Biochemist: A phenylalanine stands out on one helix of this site, a greasy ring flanked by charged side chains. The target is the UPF0262 protein DA69_07860, and its partner is a 92-residue minibinder.

Target: MSATHKLTAIEIDNASLPAATAEIEHERRVAIFDLVEQNRFVPEGAAGGPYALKLSSQDNRLAFEITGPDFSRTHVLSLTPMKTVIRDYGLICESYYEALRGSSPSQIESVDMGRRGLHNEGAALLKARLEGKVEMDQETARRLFTLVCALYRRG

Starting binder: MTRAEKLKRIGKAIEKYAKKFHPEVYKEFLKVKPLFENADNLSVSEMRAILNFKDSIDKSMGGKGLFQSDDENMSIYYQLMFALKEAIKEAQ

Predicted complex (target, then binder):
Amino acid sequence: MSATHKLTAIEIDNASLPAATAEIEHERRVAIFDLVEQNRFVPEGAAGGPYALKLSSQDNRLAFEITGPDFSRTHVLSLTPMKTVIRDYGLICESYYEALRGSSPSQIESVDMGRRGLHNEGAALLKARLEGKVEMDQETARRLFTLVCALYRRG
Amino acid sequence: MTRAEKLKRIGKAIEKYAKKFHPEVYKEFLKVKPLFENADNLSVSEMRAILNFKDSIDKSMGGKGLFQSDDENMSIYYQLMFALKEAIKEAQ
């Protein structure tokens, strides 16, 4: 039973999102690949998976459409409480790539620690927003947060 | 983790992402794959070959890197490449 509590497919409703640049489309594809490869995703009330997830966005709301064997549930979440961490994570990721090109090892490590901290903070906020709806382990939450950032990012 | 263990882990990750998303990087990776897998006692020329491969990734990827959503592998990859550069300097 618990071995089947996993996402095996993730789909983005592109009609609900602004046109993505090639870079953003790549970021989404990598995030989906990483998330699907290994995860623990346990929808409340589901007897077992595997699950498919469809994400769609309208304004500051994100819809999580979850389907599995004898299971269908949609959760709509406001991302307003996460706006700051989403923006800050995007900014520190850019700072990290910039530091890799020309900063000292100690400066790179400092930015990397901040990047990992914001990633963990974003994952924790996402887990809290889904409390009682979907249970996820920490790594699944981190990878889902990365995907959300790629969807929410101003393109 | 030892340097050899880091190289083996990172080589597996590079192969996975390059095979899926970056066929030109994958083609170049296959030339140096044994150096990642069997990294005990790398020579200076072998370390240089790994760093040349890293430069080809940087050129191909526009600076973003392969491990965008994998924090631990991203950190290990950078540490590893810096350690190889330092090892070459010490041997020269």

Structural biologist: That ring is the target's F33. All the structures and binding outcomes here come from computation, and none from measurement. The binder meets the target with its first helix, its fourth helix and the loop leading into the fourth.

Biochemist: On helix 4, binder D71 forms salt bridges with the target's R115 and R142, hydrogen-bonds to H119 and rests against R116. With D71→E, is the predicted hold firmer?

Structural biologist: No, less firm. Glutamate keeps the salt bridges and the hydrogen bond, but leaves R116, as does the hydrogen bond from binder S75. The extra length probably fits this spot less well.

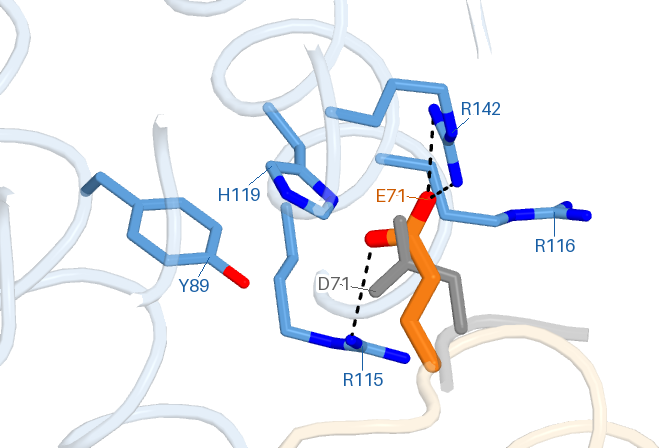
D71→E beside the target's R115, R116, H119 and R142, with the old side chain gray, the new one orange and target residues blue. Throughout, dashed lines are the polar contacts of just the one model drawn; a bond that most other predictions lack is treated as absent in the text.

Biochemist: In the loop, binder S69 hydrogen-bonds to the target's D34 and touches T146. Does modelled binding suffer with S69→G?

Structural biologist: Yes, badly. Glycine only grazes the target's V30 and T146, and binder D70 ends up near the like charge of target D34. Losing the hydroxyl and loosening the loop may both contribute.

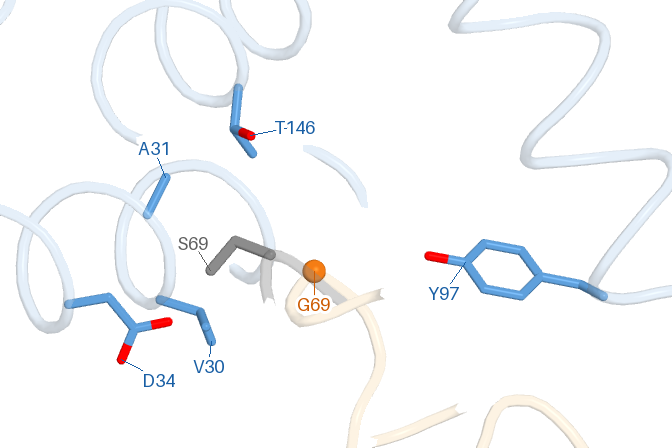
S69→G with the target's V30, A31, D34 and T146.

Biochemist: Is S69→N, another polar group in place of that hydrogen-bonding serine, predicted to be better, worse or the same?

Structural biologist: Worse. Asparagine lies against the target's V30, A31 and T146 but makes no hydrogen bond to D34. Like glycine, it seems unable to replace a small, well-placed hydroxyl.

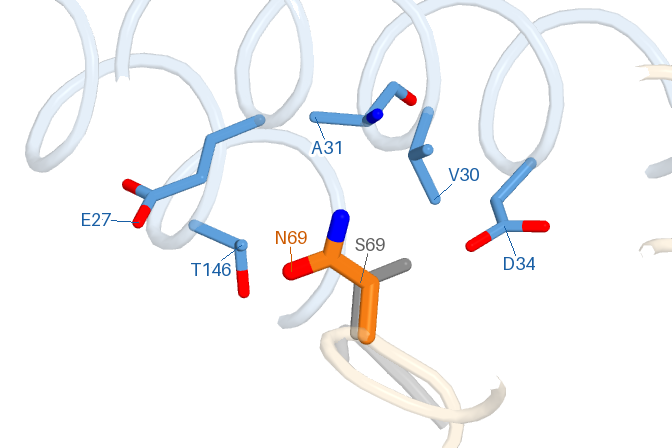
S69→N among the target's V30, A31, D34 and T146.

Biochemist: On helix 1, binder Y17 covers the target's V30 and F33 and hydrogen-bonds to D34. Should we expect Y17→R to bind better or worse than the running best?

Structural biologist: Worse, in the model. Arginine forms a salt bridge with D34 but gives up V30 and F33, and binder S69 loses its bond to D34. An ion pair apparently cannot replace a ring that serves both nonpolar and polar neighbours.

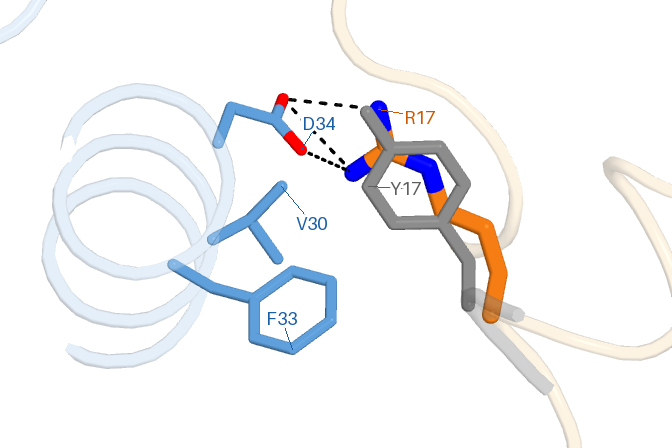
Y17→R facing the target's V30, F33 and D34.

Biochemist: Binder F21 nestles among the target's H26, R29, V30 and F33. Does F21→Y give a firmer computed grip?

Structural biologist: No, a far weaker one. The model cannot place this mutant reliably, so its contacts are unknown. Perhaps the niche has no room or partner for a hydroxyl.

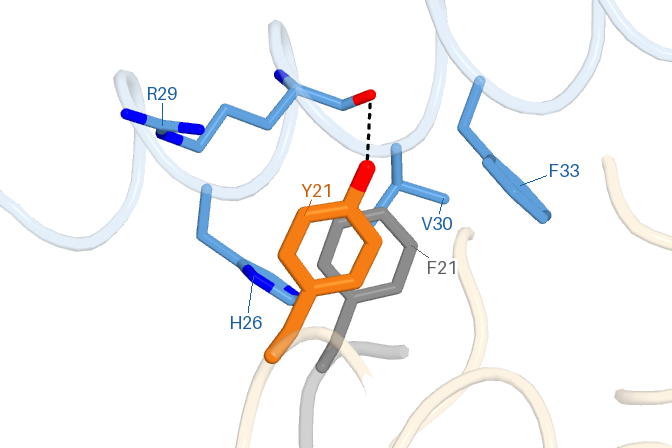
F21→Y with the target's H26, R29, V30 and F33.

Biochemist: If F21→D puts an acid into that niche, beside the target's R29, does predicted binding suffer?

Structural biologist: Yes, severely, and again the placement is uncertain. Taken with tyrosine, that suggests the position needs a wholly nonpolar side chain, despite the arginine nearby.

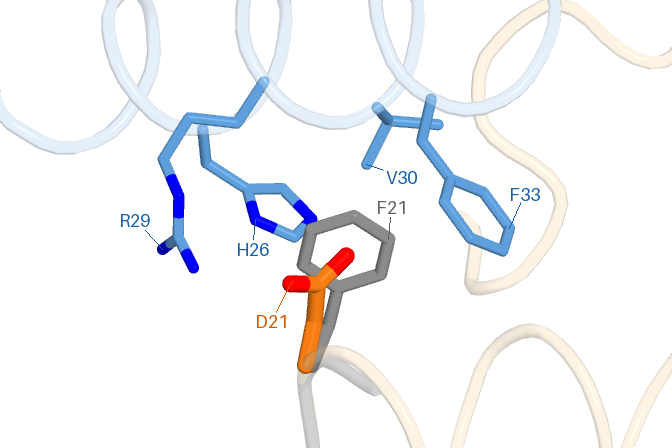
F21→D laid onto the earlier design's pose, with the target's H26, R29, V30 and F33.

Biochemist: Binder K16 lies along the target's F33 and forms a salt bridge with E37. Is K16→Y better, worse or the same in the model?

Structural biologist: Worse. Tyrosine still meets F33, but the salt bridge goes and the binder shifts, pulling its Y17 off F33. Lysine likely suits this spot by offering a greasy stem to the ring and a charged tip to the acid.

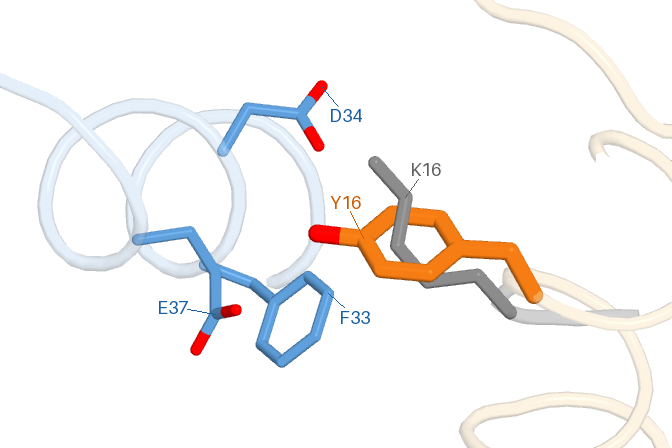
K16→Y near the target's F33, D34 and E37.

Biochemist: On helix 4, binder F82 rests on the target's P105. Is F82→Y expected to bind better or worse?

Structural biologist: Neither; the prediction is about the same. Tyrosine sits on P105 too, and its hydroxyl presumably has room at this edge of the interface.

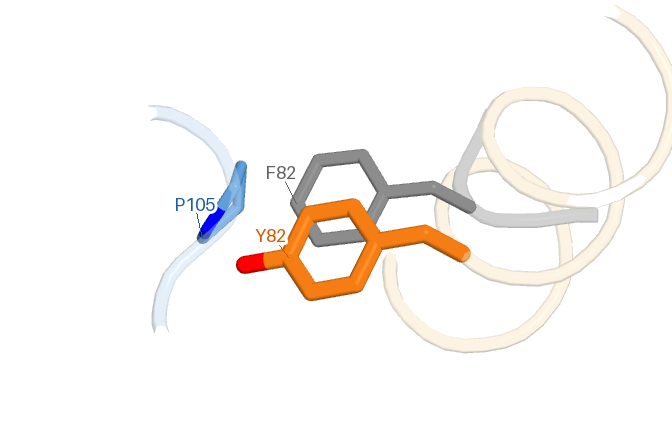
F82→Y against the target's P105.

Biochemist: Back to binder D71, paired with the target's R115 and R142. Is the modelled hold firmer with D71→Q?

Structural biologist: No, less firm. Glutamine keeps the hydrogen bond to H119 and touches R116, but being neutral forms no salt bridges. Since glutamate keeps the charge and also falls short, aspartate's shortness probably matters as well.

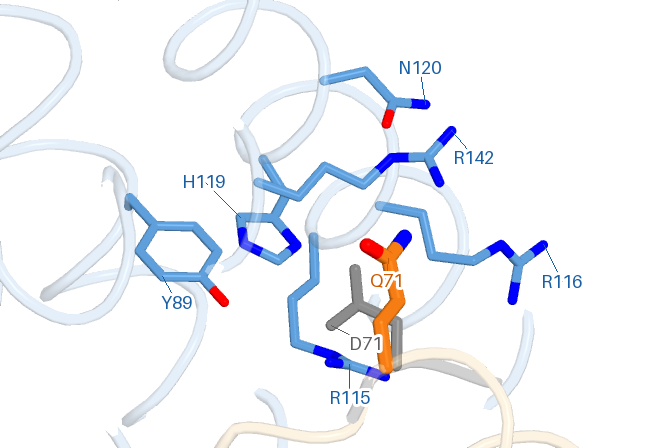
D71→Q among the target's R115, R116, H119 and R142.

Biochemist: Binder K20 leans on the target's F33. Does computed binding suffer with K20→I?

Structural biologist: No, it holds steady. Isoleucine touches the same ring, so the lysine's charge looks dispensable.

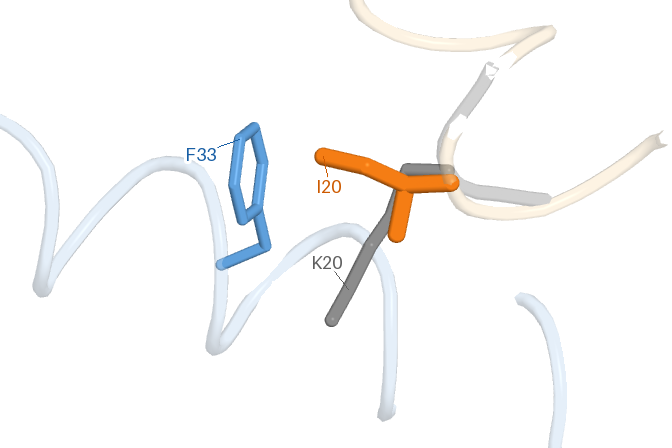
K20→I beside the target's F33.

Biochemist: In the loop, binder Q68 touches the target's E27. Is Q68→T predicted to be better, worse or the same?

Structural biologist: About the same. Threonine merely brushes V30 and D34. The loop gains hydrogen bonds involving backbone, to the target's H26 and D34, while binder D70 nears the like charge of target E139. These effects may cancel.

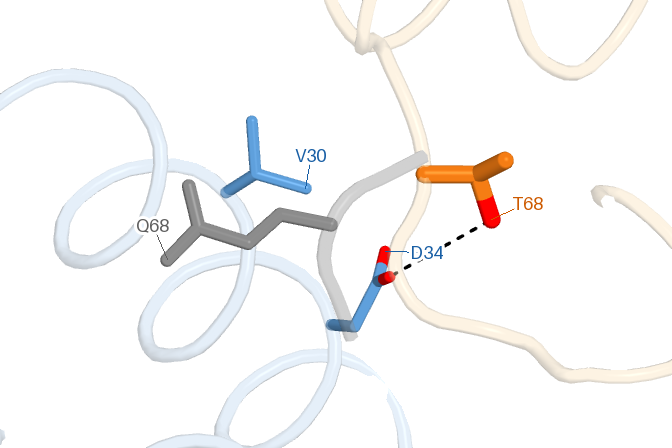
Q68→T with the target's V30 and D34, the old binder laid onto the new pose.

Biochemist: The running best is still the starting design, with its K20 against the target's F33. Should K20→A bind better or worse?

Structural biologist: Better, by prediction, and it becomes the running best. Alanine still touches F33. Elsewhere, binder K64 reaches the target's E23, and binder D71 leaves R116 and trades its salt bridge with R115 for a hydrogen bond involving backbone. A small side chain may let the helix settle more comfortably, though the contacts don't establish that.

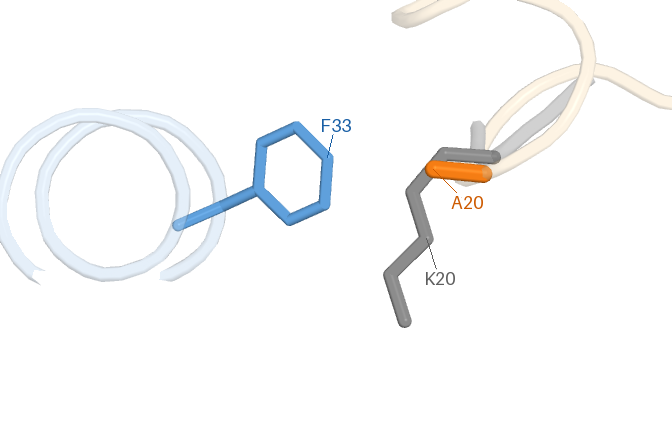
K20→A beside the target's F33.

Biochemist: With that alanine now on the target's F33, does A20→R tighten the modelled hold?

Structural biologist: No, it loosens it, so alanine stays. Arginine also touches F33, and binder D71 regains its salt bridge with the target's R115, but binder K64 loses target E23. Lysine, isoleucine and arginine all reach the ring, so alanine's advantage seems to be its size.

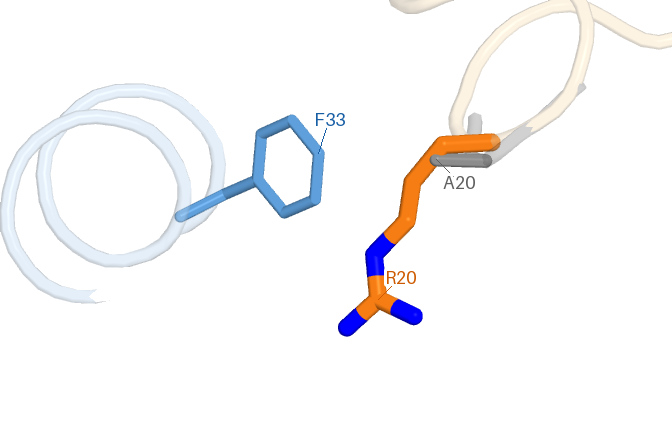
A20→R beside the target's F33.

Biochemist: In the running best, binder Q68 only skims the target's H26 and E27. Does predicted binding suffer with Q68→V?

Structural biologist: No, it improves, and the change is kept. Valine settles against E27, and binder S69 makes contact with the target's T146. Threonine has a similar shape and brought no gain, albeit before K20→A, so valine's fully nonpolar surface may be what helps.

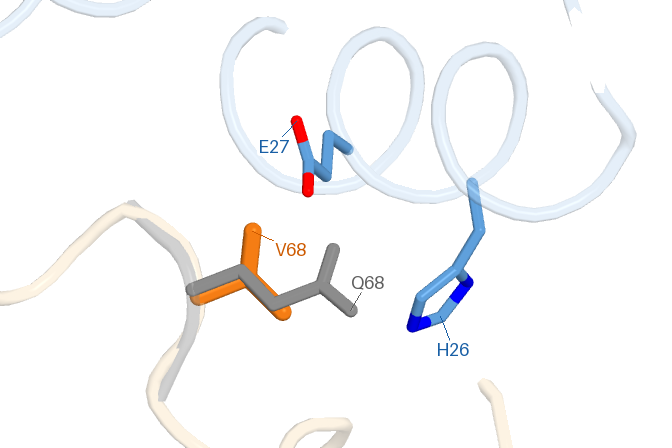
Q68→V next to the target's H26 and E27.

Biochemist: Binder S69 now touches the target's A31 and T146 and still hydrogen-bonds to D34. On this background, is S69→G better, worse or the same in the model?

Structural biologist: Far worse. Glycine scarcely reaches D34 or T146, and binder F82 comes off the target's P105. Binder K16 and K64 gain salt bridges, to target D34 and E27, but these apparently cannot make up for the serine.

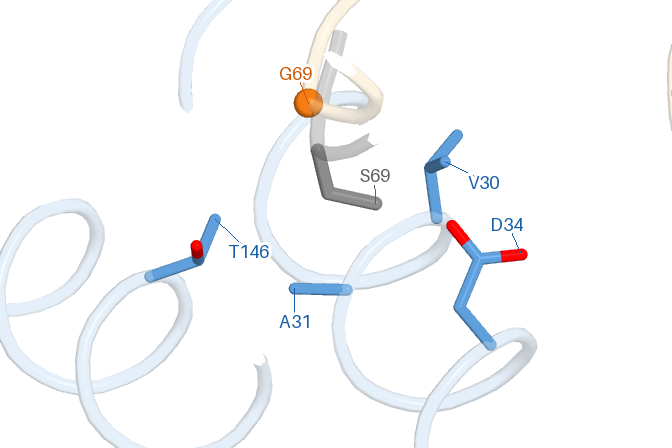
S69→G with the target's V30, A31, D34 and T146.

Biochemist: Earlier in the loop, binder G63 makes only glancing contact with the target's Y97. Is G63→V expected to bind better or worse than the running best?

Structural biologist: Better, as modelled, and it is kept. Valine fits against the target's Y97, L100 and R101, probably covering nonpolar surface that glycine leaves bare. Binder K16 and K64 also gain salt bridges with target D34 and E27, although binder D70 comes close to D34.

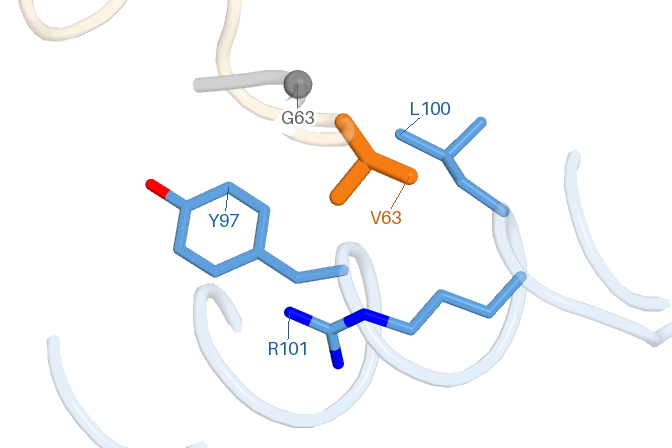
G63→V against the target's Y97, L100 and R101.

Biochemist: Which design comes out best overall?

Structural biologist: K20→A/G63→V/Q68→V, which is predicted to bind far better than the start, with a confidently modelled interface.

Final binder: MTRAEKLKRIGKAIEKYAKAFHPEVYKEFLKVKPLFENADNLSVSEMRAILNFKDSIDKSMGVKGLFVSDDENMSIYYQLMFALKEAIKEAQ

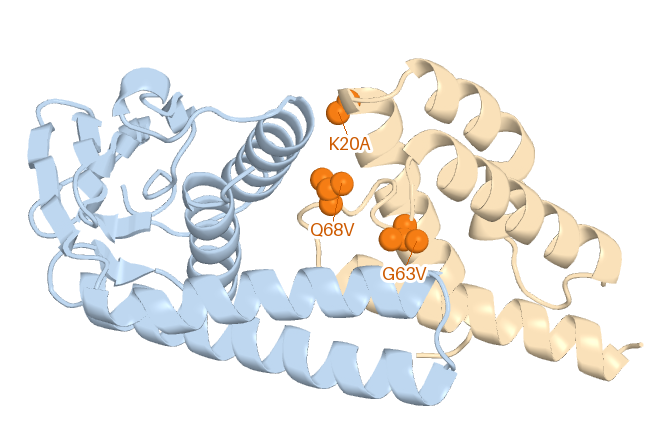
The whole final complex, with the target pale blue, the binder pale orange and the side chains that differ from the start as orange spheres.

Biochemist: What does this target want from a binder?

Structural biologist: The predictions favor a close, largely nonpolar fit around the target's V30 and F33. On the binder, that means phenylalanine at 21, tyrosine at 17 with its hydroxyl on target D34, a small alanine at 20, and lysine at 16 reaching the nearby acids.

In the loop, they favor valines at 63 and 68, the first against the target's Y97 and L100, the second against H26, E27 and V30. Position 69 prefers serine, which in the final model hydrogen-bonds to the backbone of target E27 instead of D34. On helix 4, aspartate suits 71, where it ends up bonded to the target's R115 and H119 without its original salt bridges, and 82 accepts phenylalanine or tyrosine. Binder M74, S75 and Y78 also make contact, but no mutant tests them.

The predictions argue against polar groups at 21, glycine or asparagine at 69, longer side chains at 71, tyrosine at 16, and arginine at 17 or 20. On this charged surface, a snug fit seems to count for more than an added salt bridge.